# Editing a nanobody against an antibiotic biosynthesis monooxygenase

The target was the antibiotic biosynthesis monooxygenase from Altererythrobacter sp. BO-6.

Target sequence: MLLIVGTVRLPAENMEAARPFMKRMADASRAEEGCVEYTYAEDVFDPGLIHVKELWVDQPALDRHFATQHLADWRQAWPSLSIGERNLRVYEVGEPRPT

Starting nanobody (both chains numbered sequentially): QVQLVESGGALVQPGGSLRLSCAASGFTISNFIARWYRQAPGKEREWVAGMYVKDGVASYEDSVKGRFTISRDDARNTVYLQMNSLKPEDTAVYYCNVDDDGSYWGQGTQVTVSS

In silico complex, binder last:
Amino acid sequence: MLLIVGTVRLPAENMEAARPFMKRMADASRAEEGCVEYTYAEDVFDPGLIHVKELWVDQPALDRHFATQHLADWRQAWPSLSIGERNLRVYEVGEPRPT
Amino acid sequence: QVQLVESGGALVQPGGSLRLSCAASGFTISNFIARWYRQAPGKEREWVAGMYVKDGVASYEDSVKGRFTISRDDARNTVYLQMNSLKPEDTAVYYCNVDDDGSYWGQGTQVTVSS
């Protein structure tokens, strides 16, 4: 499985404008075959910092995700939202186990 | 410097075929996402197809599925759009887009489908 974690930064004043774009991206991504998890979360102490967490079953599923229209639409919105520094990492992980 | 140049646009009859090219210079496209967009006069630009260049995995807008094929030639650092069974509603300026940390656009190539 592939785990993606990291952060995306935008001006705090743009957060309300960004929410519907992030929701459409997350909803469409969660509907993809092979998407286990897709989440954006606001940092409670750093306005404008968004934590990103994704979990994909395999590399082909992640590669299909890159080719989708909803990813293209989301990335086209980045300049108007002033999406800034992005720090995302991909980890190869085993099967999840309950805690 | 990064540059994308589209070519191959022409006037064709309905049912005809064209192959568009998007040649990249100043970077290697293999680890990026390549996309084709089109814009008809008086309309918004719309997404047509996308491909993860490294493995050629592609996705298409519903109205072009089965008629259009996005592909690449790594040796030429080029992405293609093969357009078959062309219809008048495919008339547009076609744009290539390559995406990494910044978005790169070509200047477009005109496709006209008319009898």
């Amino acid at each position: 499985m592939l785990l993606i974690v990291g952060t995306v930064r935008l001006p705090a004043e743009n957060m309300e404008a960004a929410r519907p774009f992030m929701k459409r991206m997350a909803d469409a991504s969660r509907a993809e075959e092979g998407c286990v998890e897709y989440t954006y979360a606001e940092d409670v102490f750093d306005p404008g910092l968004i934590h990103v967490k994704e979990l994909w079953v395999d590399q082909p599923a992640l590669d299909r995700h890159f080719a989708t229209q909803h990813l293209a639409d989301w990335r086209q919105a980045w300049p108007s939202l002033s999406i800034g520094e992005r720090n995302l990492r991909v980890y190869e992980v085993g099967e999840p186990r309950p805690t | 410097q990064v540059q994308l140049v589209e070519s191959g646009g022409a006037l064709v009859q309905p049912g005809g075929s064209l192959r568009l090219s998007c040649a990249a210079s100043g970077f290697t496209i293999s680890n990026f996402i390549a996309r084709w967009y089109r814009q008809a006069p008086g309309k918004e630009r719309e997404w047509v197809a996308g491909m993860y260049v490294k493995d050629g995995v592609a996705s298409y807008e519903d109205s072009v599925k089965g008629r259009f094929t996005i592909s690449r030639d790594d040796a030429r650092n080029t992405v293609y759009l093969q357009m078959n069974s062309l219809k008048p509603e495919d008339t547009a300026v076609y744009y290539c887009n390559v995406d990494d940390d910044g978005s790169y656009w070509g200047q477009g190539t005109q496709v006209t489908v008319s009898s």

All structures and binding outcomes here were computed, not measured.

## Step 1

With G50->I + N97->D + D99->E, predicted binding was far weaker, and no reliable pose emerged. The binder's G50 and N97 had only grazed target A67 and Q76, while D99 in CDR3 had formed a salt bridge with target R75. Glutamate keeps that charge but reaches farther, so geometry may have mattered, though no edit could be singled out.

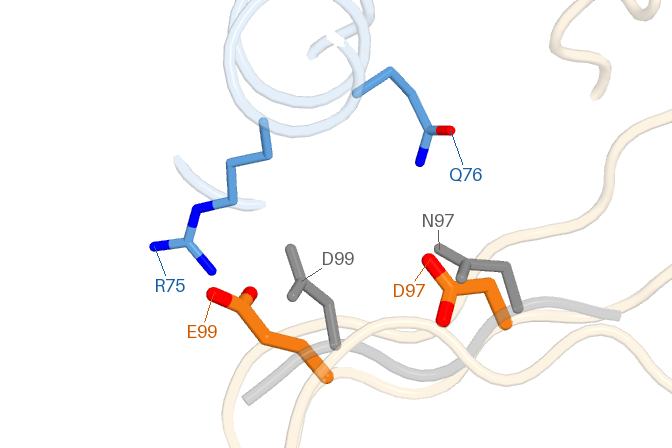
D99->E and N97->D near target R75 and Q76, overlaid on the earlier pose, with old side chains gray, new ones orange and target residues blue. These views use one predicted model apiece and draw its polar contacts as dashes; the discussion ignores those that don't recur across predictions.

## Step 2

R35->E + Y52->M + V57->H gave a much poorer predicted binder that could not be placed with confidence. The original side chains had packed against target A72, D63 and F66, and R64, respectively. Reversing the charge at binder position 35 might have relieved repulsion from target R75, but any benefit was apparently outweighed.

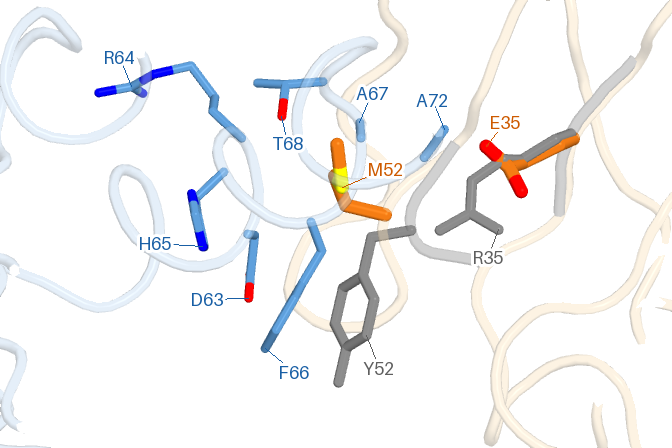
Y52->M and R35->E near target D63, F66 and A72, overlaid on the earlier pose.

## Step 3

The CDR2 edits V57->A + S59->T sharply decreased predicted affinity. The binder's V57 had rested on target R64, and its S59 on target A67. Both edits were conservative, yet the model found no convincing pose, and the old contacts did not explain why.

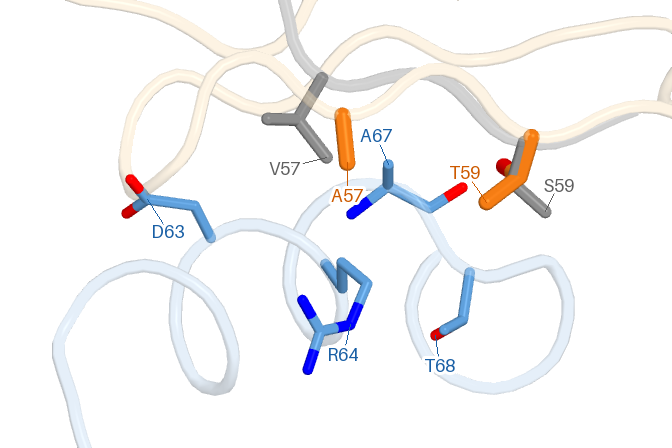
V57->A and S59->T near target R64 and A67, overlaid on the earlier pose.

## Step 4

D55->V + D101->E made the modelled interaction much stronger, and this became the best design so far. In CDR2, D55 had pressed its negative charge against target D63; valine kept the packing without the charge. In CDR3, E101 lost the salt bridge that D101 had made with target R86. Relief of repulsion was therefore the likelier source of the gain, although the edits were not separated.

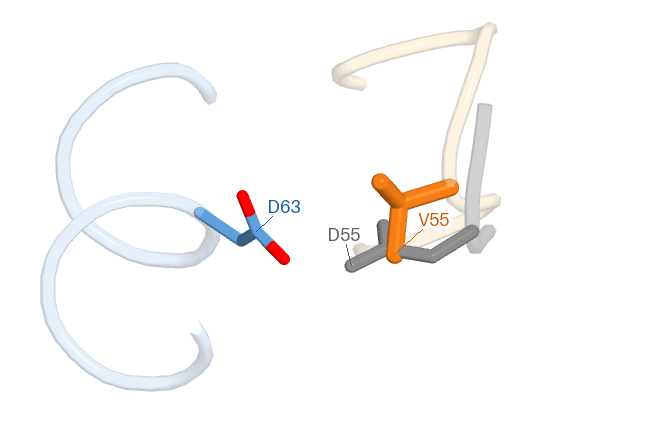
D55->V beside target D63.

## Step 5

With V55->S + S59->T + S103->N, predicted affinity increased, and all three edits were carried forward. The binder's S55 hydrogen-bonded to target D63, where valine had only packed. T59 kept the packing on target A67 and added a hydrogen bond to its backbone, while N103 turned a glancing contact with target Q76 into another.

Elsewhere, binder E101 formed a salt bridge with target R86, and framework Y37 stopped packing on target Q76. The new polar contacts plausibly shared the credit.

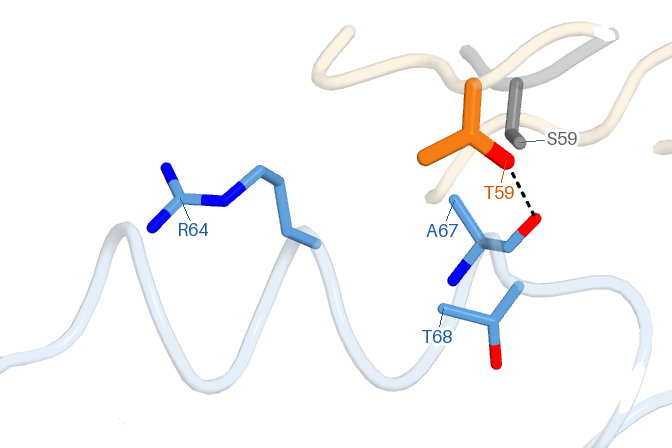
S59->T beside target R64, A67 and T68.

## Step 6

V57->A + N103->S left predicted binding about the same and was not kept. Alanine packed on target D63 and R64 as valine had, so the pairing of A57 and T59 from step 3 was tolerated in this background. Binder position 103 lost its hydrogen bond to target Q76, but Y37 gained one, perhaps compensating. The binder's S55 also packed on target D63, and its D100 made a backbone hydrogen bond with target R75.

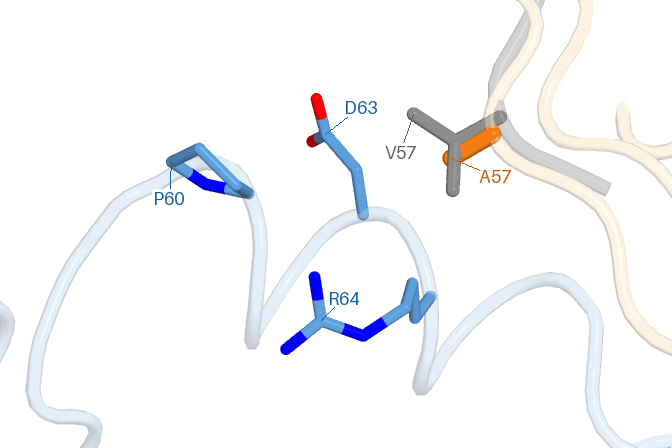
V57->A beside target P60, D63 and R64.

## Step 7

The I33->E + S55->K + V57->L variant was predicted to bind far worse and had no dependable pose. In CDR1, I33 had packed on target F66, an aromatic surface poorly suited to a carboxylate. Lysine could in principle pair with target D63, but it replaced serine's hydrogen bond with a much longer side chain, and leucine added bulk near target R64.

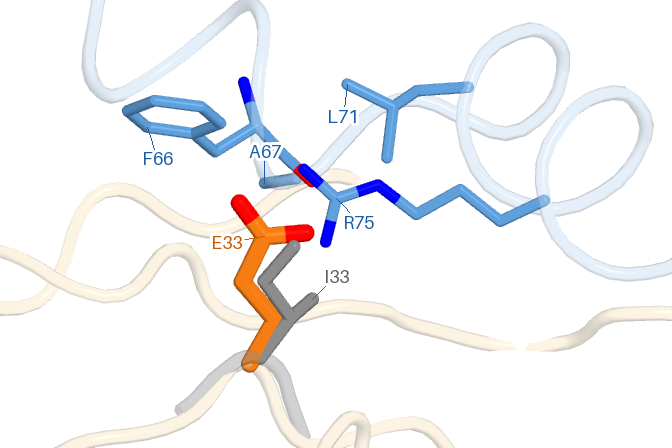
I33->E near target F66, overlaid on the earlier pose.

## Step 8

Predicted affinity was essentially unchanged by V57->A + E101->D, so the step 5 design remained the best so far. The binder's A57 again preserved the contacts with target D63 and R64, and S55 gained packing on D63. D101 did not maintain the salt bridge to target R86, suggesting that this bridge was dispensable.

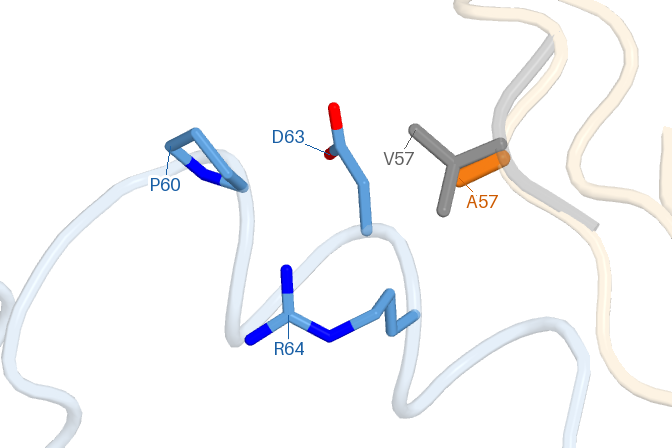
V57->A beside target P60, D63 and R64.

## Step 9

R35->Q + G50->Y + D99->N greatly weakened the modelled interaction, leaving its geometry uncertain. The binder's R35 had packed on target A72, and neutralizing D99 removed the charge that paired with target R75. A tyrosine ring may also have been too large for the space glycine occupied beside target A67.

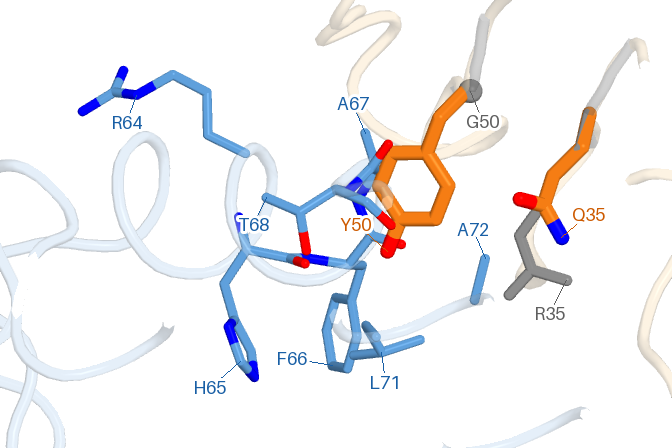
R35->Q and G50->Y near target A67 and A72, overlaid on the earlier pose.

## Step 10

For R35->K + Y52->Q + E101->S, predicted binding was much weaker, with no trustworthy pose. Since the bridge to target R86 had seemed dispensable, suspicion fell on the other edits. Lysine kept the charge but not the shape of the arginine against target A72, and glutamine offered no ring to lie against target D63 and F66.

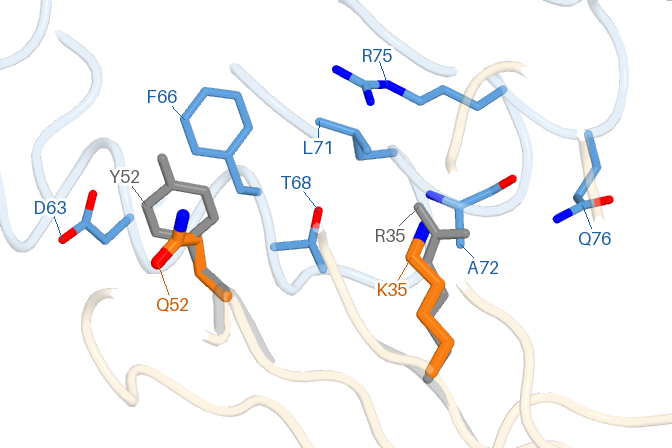
R35->K and Y52->Q near target D63, F66 and A72, overlaid on the earlier pose.

## Step 11

S55->G + T59->S produced a far poorer predicted binder, which the model could not position reliably. Glycine removed the hydroxyl that bonded to target D63 and may have loosened CDR2. Serine at binder position 59 had earlier packed on target A67 without threonine's hydrogen bond to the backbone, so both CDR2 bonds may have been lost.

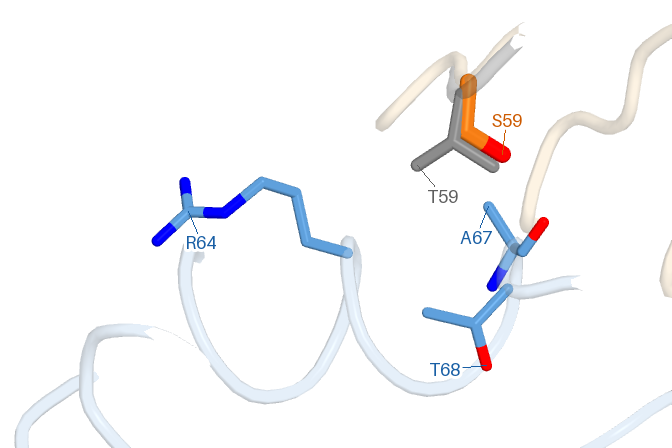
T59->S near target A67 and T68, overlaid on the earlier pose.

## Step 12

After R35->Y + E101->K + N103->Q, predicted affinity decreased steeply, although a pose was retained. The binder's Y35 still packed on target A72. K101 made no stable contact, placing a positive charge where glutamate had paired with target R86. Q103 merely packed on target Q76, whose hydrogen bond passed to binder Y37. Charge repulsion may have contributed, but these contacts did not clearly account for so large a drop.

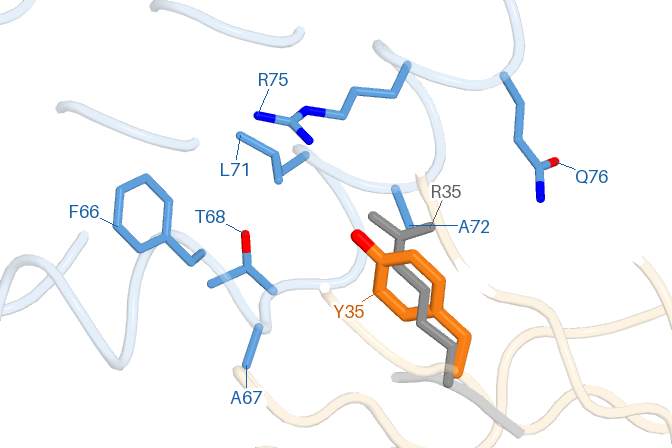
R35->Y beside target L71, A72 and R75.

## Step 13

With I33->L + V57->I + A58->W, the nanobody was predicted to bind much worse, and its placement was unresolved. Leucine reshaped the side chain that had packed on target F66, and isoleucine enlarged the one against target D63 and R64. Tryptophan, replacing an alanine that just brushed target A67, may have crowded CDR2.

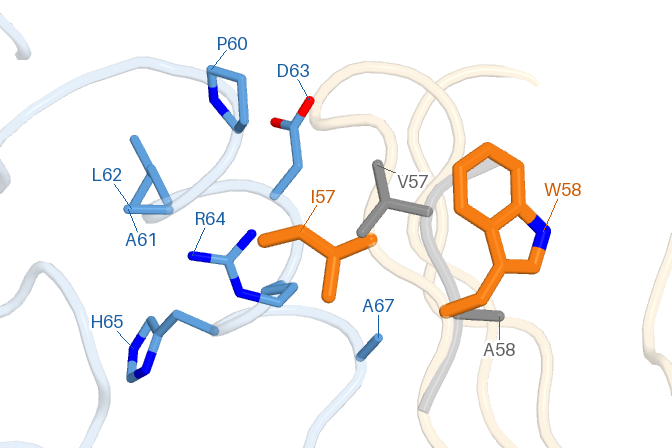
V57->I and A58->W near target D63, R64 and A67, overlaid on the earlier pose.

## Step 14

I29->S + V57->A + E101->D gave a better predicted binder, which became the best design so far. The binder's A57 still packed on target D63 and R64, and D101 again gave up the bridge to target R86. Elsewhere, binder Y37 hydrogen-bonded to target Q76, W47 packed on target T68, and S55 packed on target D63.

The two edits shared with step 8 had made no difference there, which pointed to I29->S. Neither residue at this CDR1 position made steady contact with the target, so the effect was presumably indirect, perhaps through loop shape.

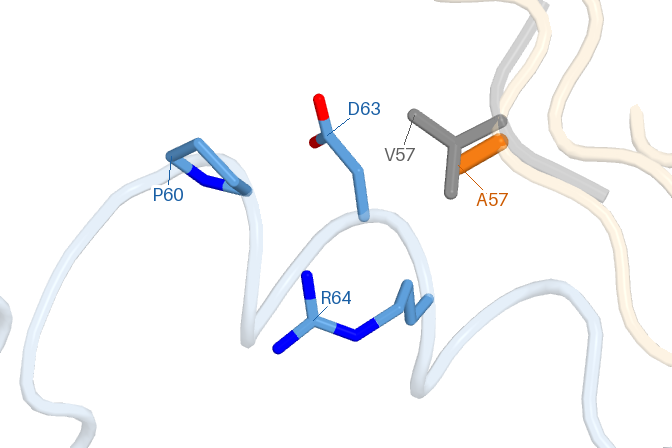
V57->A beside target P60, D63 and R64.

## Step 15

The modelled interaction became far weaker with R35->D + T59->R + D99->Y, and no credible pose remained. The binder's T59 had bonded to the backbone of target A67 and packed on A67 and T68, a fit that arginine was unlikely to reproduce. The other edits replaced the side chain on target A72 and removed the acid facing target R75.

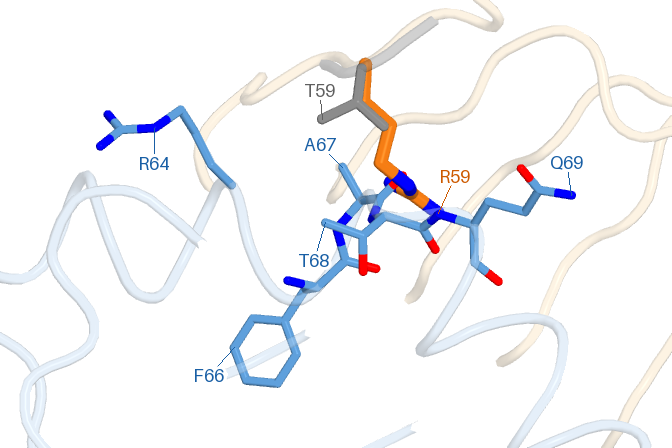
T59->R near target A67 and T68, overlaid on the earlier pose.

## Step 16

G50->S + Y52->G caused a large decrease in predicted affinity, without a well-defined pose. Glycine removed the whole ring that had packed on target D63 and F66, probably leaving a gap. Serine's small addition near target A67 could not be judged separately.

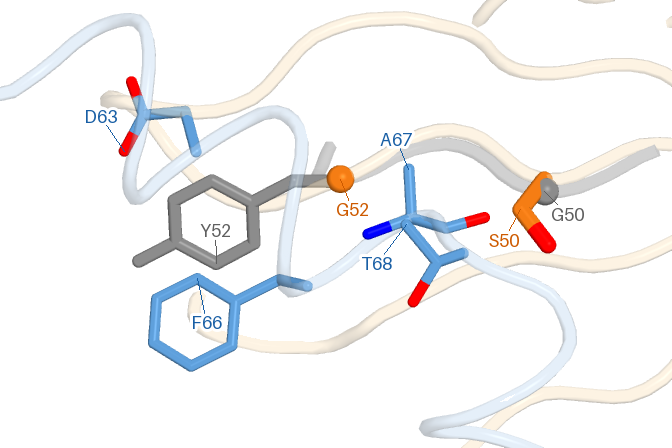
Y52->G and G50->S near target D63, F66 and A67, overlaid on the earlier pose.

## Step 17

R35->P + T59->G + D99->E yielded a much poorer predicted binder with no convincing placement. Proline may have distorted the binder's backbone opposite target A72, and glycine removed the side chain that engaged target A67 and T68. As in step 1, keeping a negative charge for target R75 was not enough.

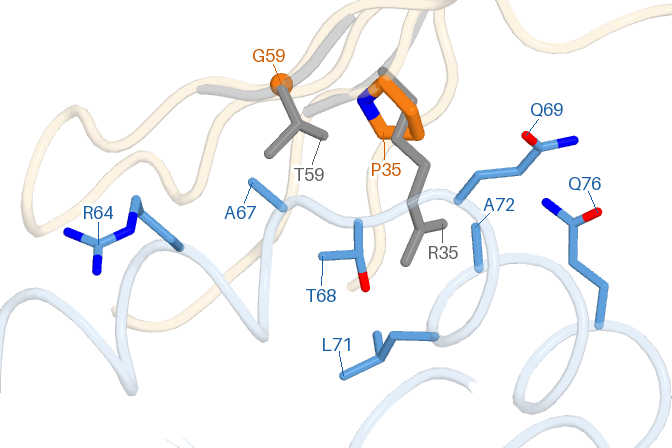
T59->G and R35->P near target A67, T68 and A72, overlaid on the earlier pose.

## What the target wants from a binder

The step 14 design was the best overall, with a confidently modelled interface and far stronger predicted binding than the start. It carried I29->S + D55->S + V57->A + S59->T + S103->N.

Final sequence: QVQLVESGGALVQPGGSLRLSCAASGFTSSNFIARWYRQAPGKEREWVAGMYVKSGAATYEDSVKGRFTISRDDARNTVYLQMNSLKPEDTAVYYCNVDDDGNYWGQGTQVTVSS

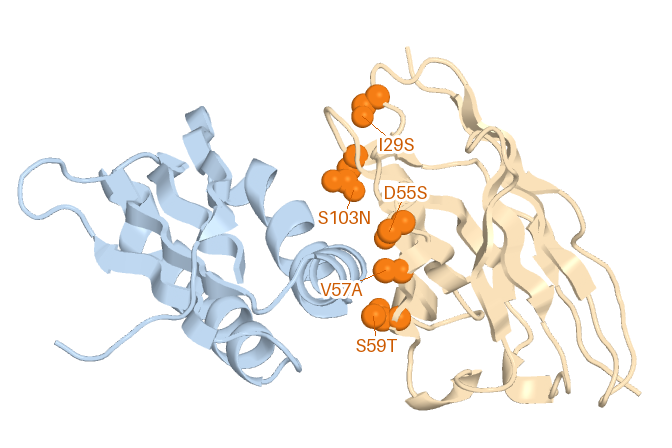
The final complex, with the target pale blue, the binder pale orange and side chains that differ from the start as orange spheres.

The predictions favored compact, uncharged CDR2 side chains against a largely helical patch of the target. These were serine at binder position 55 to hydrogen-bond with target D63, alanine or valine at 57 against D63 and R64, and threonine at 59 to reach the backbone of A67.

They also favored keeping the binder's hydrophobic I33 and aromatic Y52 on target F66, R35 on target A72, and acidic D99 opposite target R75. Framework Y37 and W47 completed the interface at target Q76, T68 and Q69. Serine at binder position 29 appeared to help indirectly, while the bridge to target R86 was optional.

The clearest thing to avoid was a negative charge at binder position 55, beside target D63. Every variant that replaced binder I33, R35, G50, Y52 or D99, or put larger residues at 57 or 58, was also predicted to bind far worse. Those edits always came in combination, so they marked risky positions without establishing each one's cost.